# Side-chain recognition between a minibinder and a Paenibacillus PRD domain-containing protein

The starting design was a 65-residue helical minibinder that lay against its target, a PRD domain-containing protein from Paenibacillus, mainly through its first and third helices. All structures, and every gain, loss or neutral effect described here, were computed rather than measured.

Target sequence: MRIEERTEAVADIVSRLDAEPGEKELVASLLHDTLRAAADAGVALTPEQRLGVGTHMLAAVRRGASREVLPPVGTDTLEQVSRTALDLSRSILEPFAAAQGYEWNDTEVLLLAVHFEAAMEG

Starting binder: MSLDEWLRILREEKRNHPERIGEIIDQVIDEFKDEDPLSKRVVYELLFKFMPNHPRLQEFLKEIQ

Modelled complex:
């Protein structure tokens, strides 16, 4: 996906979110990083998959800001997602969380990784 | 049945019988519909990757809120 196409996709997705302007700015930044990292890793997302990631990122940003923590998942669930997908997710989420002061747990990493895993399978 | 087992089933069925994914998603939703909202969010996100446009899944998201 070219950089111009990424910018257009992010703007389109963010325009559809029922969110405050500040939330939209955060989601736009996070989604842009996500689509760039996916493209660099050779992970192709469909328009529907990109919208799902955008919706997920809004929820994740809200959980970060409110300090809501997702319940832990079992080790077996973590093992069903490739290391490539987990590493890609972590590479996106850790710097963003550090910049915002968010405490996202391994379940947050897993849920984004699942979006990449689904795209890689299909 | 655990979420792990459901995810394994969904992956196998996506390869072997993709036409059945919607029915399996319905079963997972029925099993987890009474869980707390954050747990249901995790279930929702994991199911979404298999069939984003599934009508029952869209309804499930509304119930979480």
């Amino acid at each position: 996906m070219r950089i111009e196409e990424r910018t257009e996709a992010v703007a389109d997705i963010v325009s559809r979110l029922d969110a405050e302007p500040g939330e939209k700015e955060l989601v736009a930044s996070l989604l842009h990083d996500t689509l760039r990292a996916a493209a660099d890793a050779g992970v192709a997302l469909t328009p529907e998959q990109r919208l799902g990631v955008g919706t997920h990122m809004l929820a994740a940003v809200r959980r970060g800001a409110s300090r809501e923590v997702l319940p832990p998942v079992g080790t077996d669930t973590l093992e069903q997602v490739s290391r490539t997908a987990l590493d890609l997710s972590r590479s996106i989420l850790e710097p963003f969380a550090a910049a915002q002061g968010y405490e996202w747990n391994d379940t947050e990493v897993l849920l984004l990784a699942v979006h990449f895993e689904a795209a890689m399978e299909g | 049945m655990s979420l792990d087992e459901w995810l394994r089933i969904l992956r196998e069925e996506k390869r072997n019988h993709p036409e059945r994914i919607g029915e399996i998603i319905d079963q997972v939703i029925d099993e987890f519909k009474d869980e707390d909202p954050l747990s249901k969010r995790v279930v929702y996100e994991l199911l979404f990757k298999f069939m984003p446009n599934h009508p029952r899944l869209q309804e499930f998201l509304k119930e979480i809120q």

On binder helix 1, Asp4 hydrogen-bonded to target Thr77 but sat near the like-charged Asp76, while Arg11 bound the backbone of target Gln80. On helix 3, Leu38, Val42 and Leu46 covered a nonpolar patch formed by target Leu70, Pro71 and Leu111. Binder Glu45 hydrogen-bonded to target His56 and His115, Phe48 rested on His115, and Lys49 lay across Val114 and Ala118.

## L46F

L46F was predicted to stabilize the complex. Binder Leu46 had touched only target Leu111, whereas phenylalanine also reached Thr77, Gln80, Leu110 and Val114, probably filling more of this partly nonpolar surface. Binder Arg41 replaced Val42 against target Leu70. The mutant became the current lead.

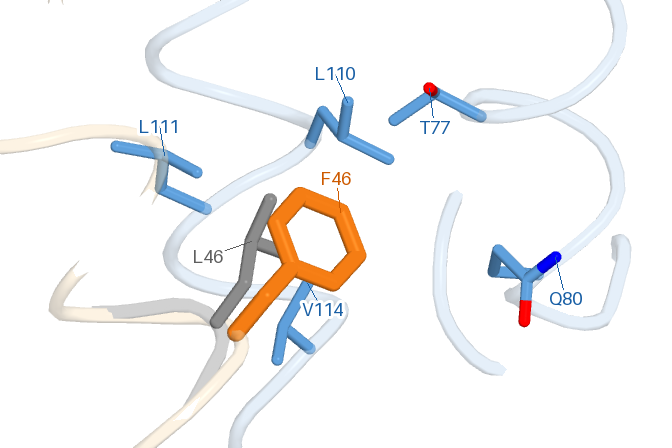
L46F, with the old side chain gray, the new one orange, and target Thr77, Gln80, Leu110, Leu111 and Val114 blue. The close-ups each come from a single predicted structure, whose polar contacts are dashed; a bond that most other predictions lack is treated as absent in the text.

## D4A/G22P

With D4A/G22P, predicted affinity decreased sharply, and no reliable binding mode emerged. Alanine could not reproduce the hydrogen bond from the Asp4 side chain to target Thr77. Gly22 had made no lasting target contact, but proline could have strained helix 2. The pair was discarded, with neither effect isolated.

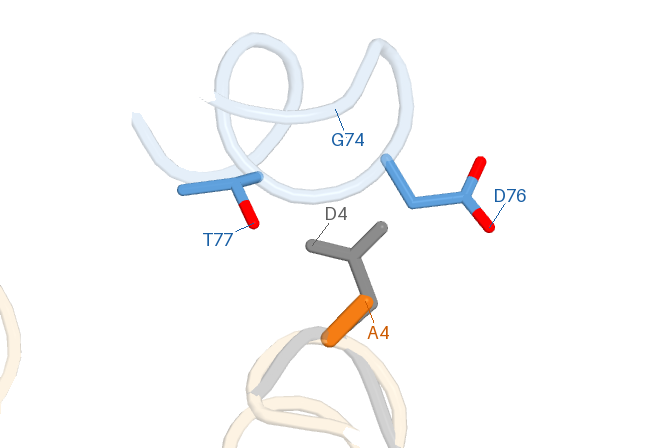
D4A laid onto the lead's pose, beside target Gly74, Asp76 and Thr77.

## E45F/N53T

E45F/N53T was predicted to be severely damaging and was dropped. The model could not place this binder with confidence. Phenylalanine removed the carboxylate that had hydrogen-bonded to target His56 and His115, a likelier cause than the change at Asn53, which had only grazed target Glu48.

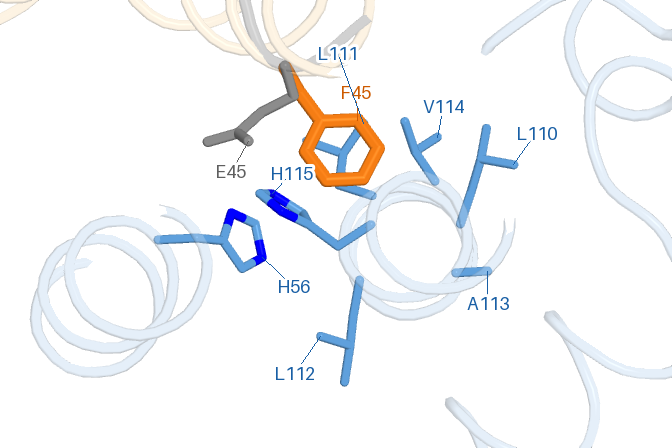
E45F superimposed on the lead's pose, near target His56, Leu111 and His115.

## L38H/S39P

The L38H/S39P mutant was a far poorer predicted binder, with an uncertain docking position. Histidine put a polar ring where Leu38 had met target Leu70. Ser39 had merely brushed target Pro71, but proline may have distorted helix 3. Neither substitution was kept.

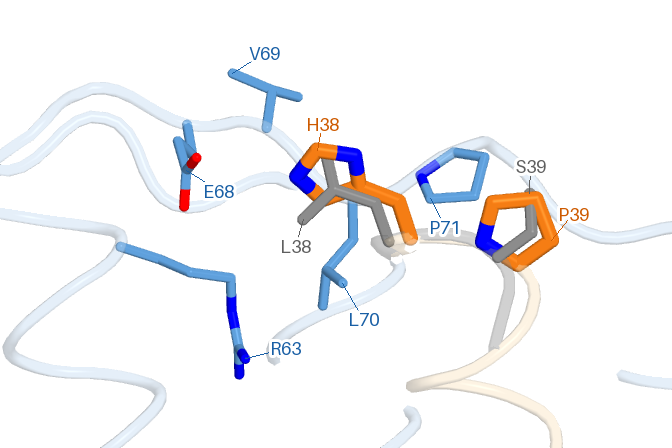
L38H/S39P laid onto the lead's pose, alongside target Glu68, Leu70 and Pro71.

## L38I/P52Q

L38I/P52Q was predicted to destabilize the complex greatly, leaving no dependable pose, and the lead stood. Isoleucine is as nonpolar as leucine, but its branching near the backbone might have fitted target Leu70 less well. Alternatively, losing Pro52, which had no persistent target contact, could have loosened the loop after helix 3.

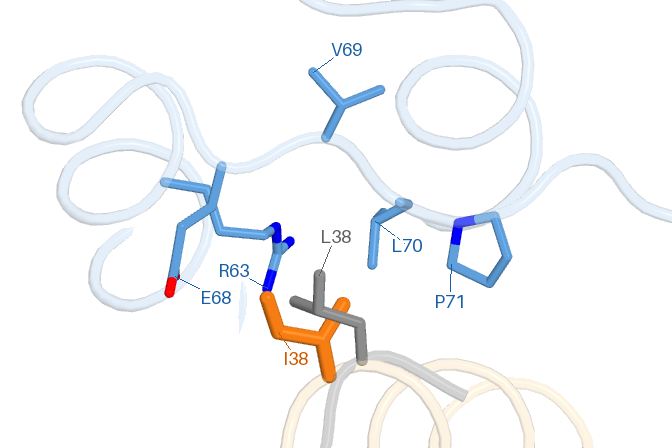
L38I overlaid on the lead's pose, near target Val69, Leu70 and Pro71.

## D4S

D4S alone caused a large decrease in predicted affinity and was rejected. No well-defined complex was obtained, although serine removed the charge facing target Asp76. It may have failed to replace the hydrogen bonds from Asp4 to Thr77 while also supporting helix 1 poorly.

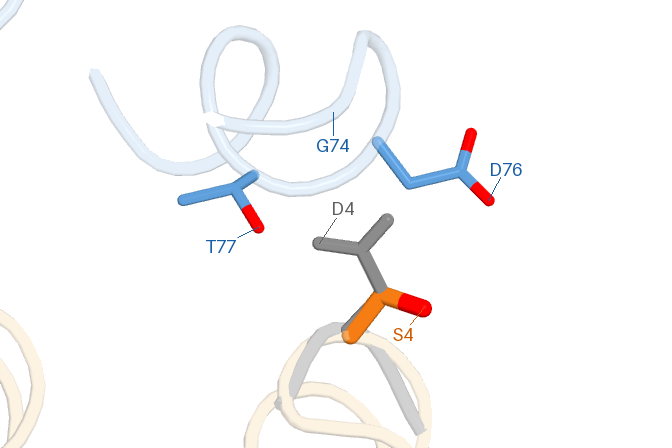
D4S placed on the lead's pose, beside target Gly74, Asp76 and Thr77.

## D4A/K49V

D4A/K49V was predicted to be advantageous and became the current lead. Ala4 still rested on target Asp76 and Thr77, without the hydrogen bonds or the charge repulsion. Val49 gave up lysine's salt bridge to target Glu121 and settled against Val114 and His115, while binder Arg11 gained a salt bridge to Glu117.

Alanine favors helices more than serine does, which may explain their different fates. In hindsight, G22P looked the likelier culprit in the earlier D4A pair, although K49V could have compensated here.

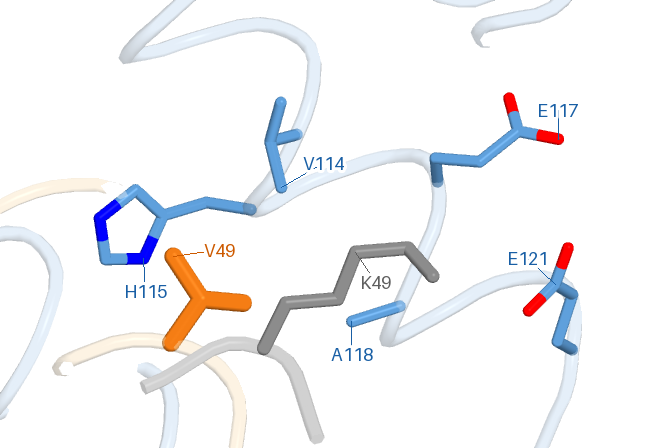
K49V among target Val114, His115, Glu117, Ala118 and Glu121.

## R8L/R41G

Predicted affinity fell steeply with R8L/R41G, which was not retained. Leu8 engaged target Gln80 more closely than arginine had, but binder Leu7 lost that contact and Glu45 lost its salt bridge to target Arg63. Neither Arg41 nor Gly41 touched the target consistently, so glycine may have acted by making helix 3 more flexible.

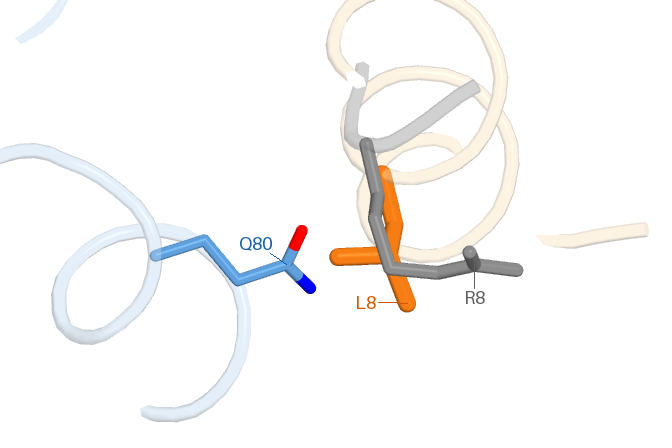
R8L next to target Gln80.

## A4Y/L7H

A4Y/L7H gave a much poorer predicted binder with no trustworthy pose, and the lead was unchanged. Tyrosine may have been too bulky where Ala4 met target Asp76 and Thr77, while histidine replaced the nonpolar Leu7 that had leaned on Gln80. Either could have unseated helix 1.

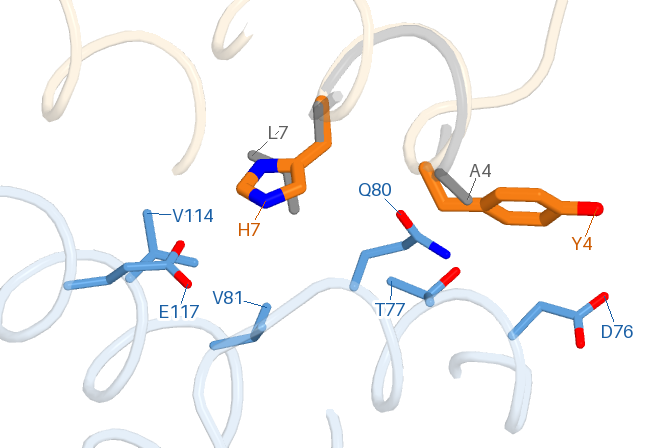
A4Y/L7H with target Asp76, Thr77, Gln80 and Val114.

## K14R/R41E

For K14R/R41E, predicted affinity increased. Neither original residue had held a stable target contact. Arg14 formed a salt bridge with target Glu121 and hydrogen-bonded to the backbone of Ala118 and Gly122, as suits a guanidinium group at the end of a helix. Glu41 paired with target Arg63 and touched Leu70, though it approached the like-charged Glu68. Both substitutions entered the current lead, their separate contributions unresolved.

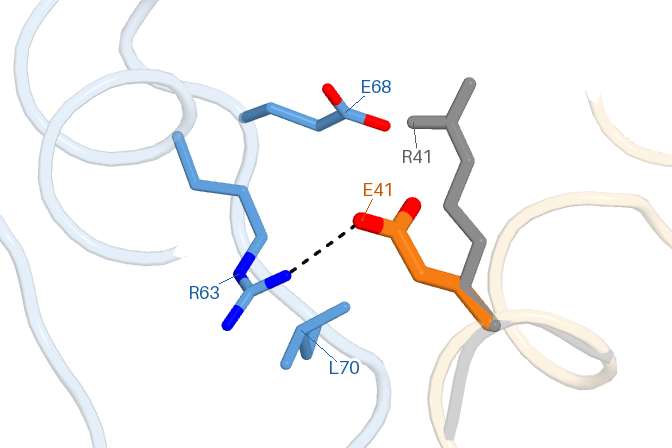
R41E beside target Arg63, Glu68 and Leu70.

## R14L/E41Y

R14L/E41Y was predicted to destabilize the complex substantially and was set aside. Leu14 still touched target Ala118 but could form neither the backbone hydrogen bonds nor the Glu121 salt bridge. Tyr41 hydrogen-bonded to target Arg63, yet the salt bridges to that residue from both Glu41 and Glu45 disappeared. These polar losses plausibly explained the decline.

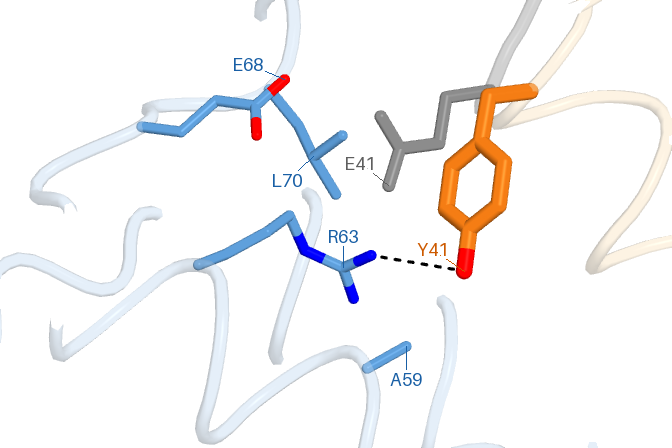
E41Y near target Ala59, Arg63, Glu68 and Leu70.

## A4I/E41R

The A4I/E41R pair was predicted to be highly damaging, so the lead stayed. Ile4 extended to target Gln80, while binder Leu7 lost that contact and Arg14 lost its hydrogen bond to Ala118, suggesting that extra bulk shifted helix 1. Arg41 also replaced a salt bridge to target Arg63 with a like-charge approach.

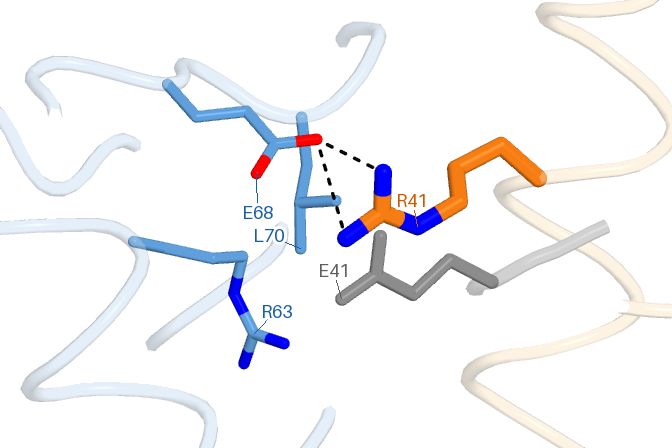
E41R with target Arg63, Glu68 and Leu70.

## H54Y

H54Y was predicted to be tolerated, with essentially no change, and was not adopted. Neither histidine nor tyrosine at this binder loop position engaged the target steadily, consistent with a site outside the interface.

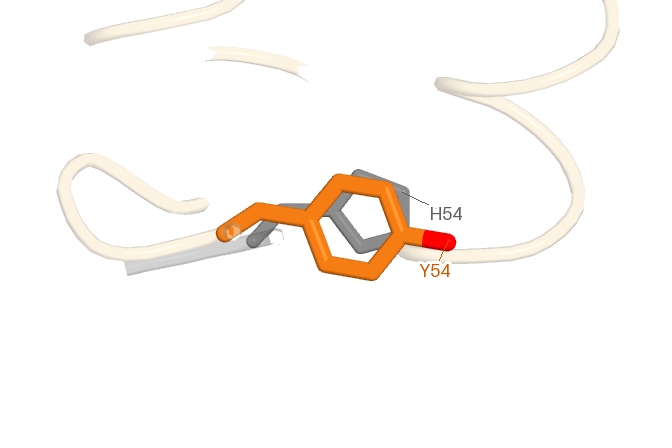
H54Y, with no target residue close enough to be drawn.

## E45Y/F48G

A large drop in predicted affinity followed E45Y/F48G, which was abandoned. Tyr45 touched target Ala59 and Leu111 but lacked glutamate's hydrogen bond to His56 and salt bridge to Arg63. Gly48 vacated the surface that phenylalanine had covered on target Gly52, Thr55 and His115. Binder Phe46 also left Leu110 and Leu111, suggesting a broader disturbance of helix 3.

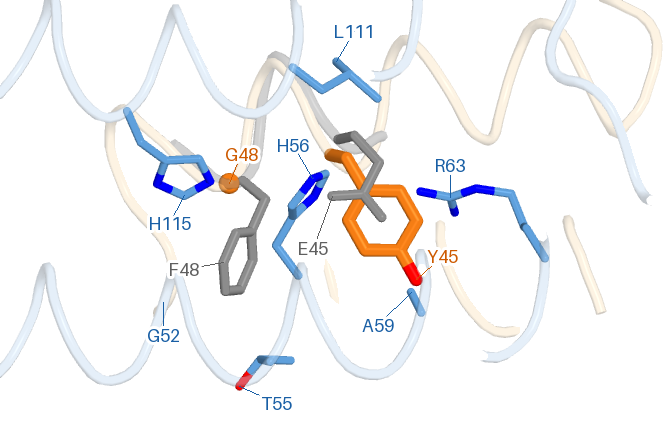
E45Y/F48G facing target Gly52, Thr55, His56, Arg63, Leu111 and His115.

## E41R/F46I

E41R/F46I was a far better predicted binder and became the current lead. Arg41 surrendered the salt bridge to target Arg63 but kept contact with Leu70 and removed the negative charge near Glu68. Ile46 touched only target Leu111, whereas phenylalanine had also reached Leu110 and Val114. However, binder Leu7 and Phe50 now met Val114, and Leu3 met Thr77.

Phenylalanine had outperformed leucine in the starting design, so smaller was not simply better. In this altered background, isoleucine may have let its neighbors settle closer. The result also cast suspicion on A4I in the earlier E41R pair.

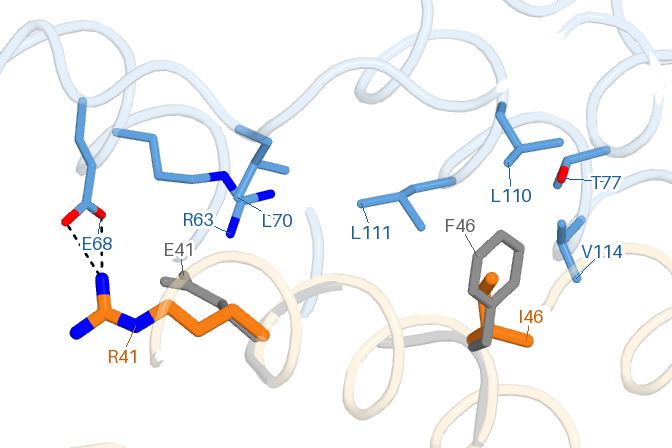
E41R/F46I with target Arg63, Glu68, Leu70, Leu110, Leu111 and Val114.

## V42L

V42L left predicted affinity about the same and was not carried forward. Leucine kept valine's contact with target Thr107 but exchanged Leu70 and Pro71 for Leu111. Binder Ile46 lost Leu111 and Leu3 lost Thr77, so the larger side chain apparently redistributed packing without improving it.

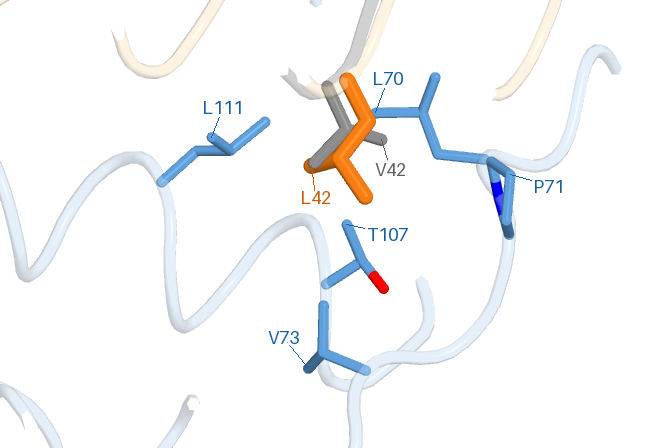
V42L among target Leu70, Pro71, Val73, Thr107 and Leu111.

## The final design

The best design overall was the E41R/F46I mutant: MSLAEWLRILREERRNHPERIGEIIDQVIDEFKDEDPLSKRVVYEILFVFMPNHPRLQEFLKEIQ

It differed from the start by D4A/K14R/L46I/K49V, position 41 having returned to arginine. It was a far better predicted binder than the starting design, with a confidently modelled interface.

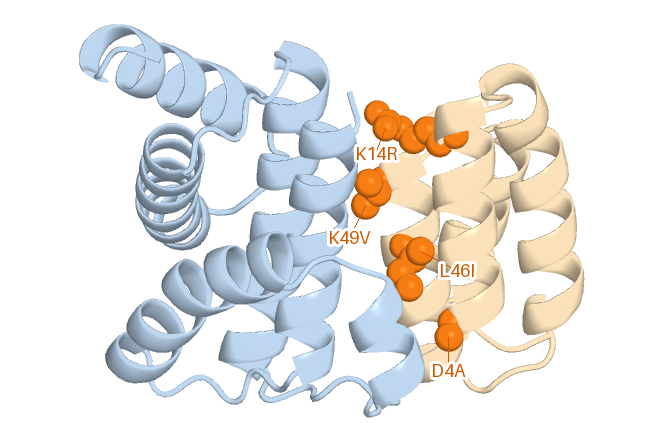
The final complex, with the target pale blue, the binder pale orange, and side chains that differ from the start as orange spheres.

## What this target wants from a binder

The predictions favored a nonpolar face on helix 3: Leu38 and Val42 at the target's Pro71 loop, Ile46 on Leu111, Phe48 against Gly52, Thr55 and His115, and Val49 and Phe50 on Val114. Within that face, they favored an acidic Glu45 to meet target His56 and Arg63. Position 41 accommodated arginine or glutamate, depending on the other substitutions.

On helix 1, they favored a small alanine at position 4 beside target Asp76 and Thr77, flanked by Leu3 and Leu7. Arginines at 11 and 14 suited the target's acidic Glu117 and Glu121 and the backbone at Gln80 and Ala118.

The predictions disfavored serine at position 4, as well as mutants that added bulk there, made position 45 aromatic, replaced Leu38 or Arg14, or put proline or glycine into helices. Apart from serine, these warnings came from paired substitutions and remain inferences about the individual residues.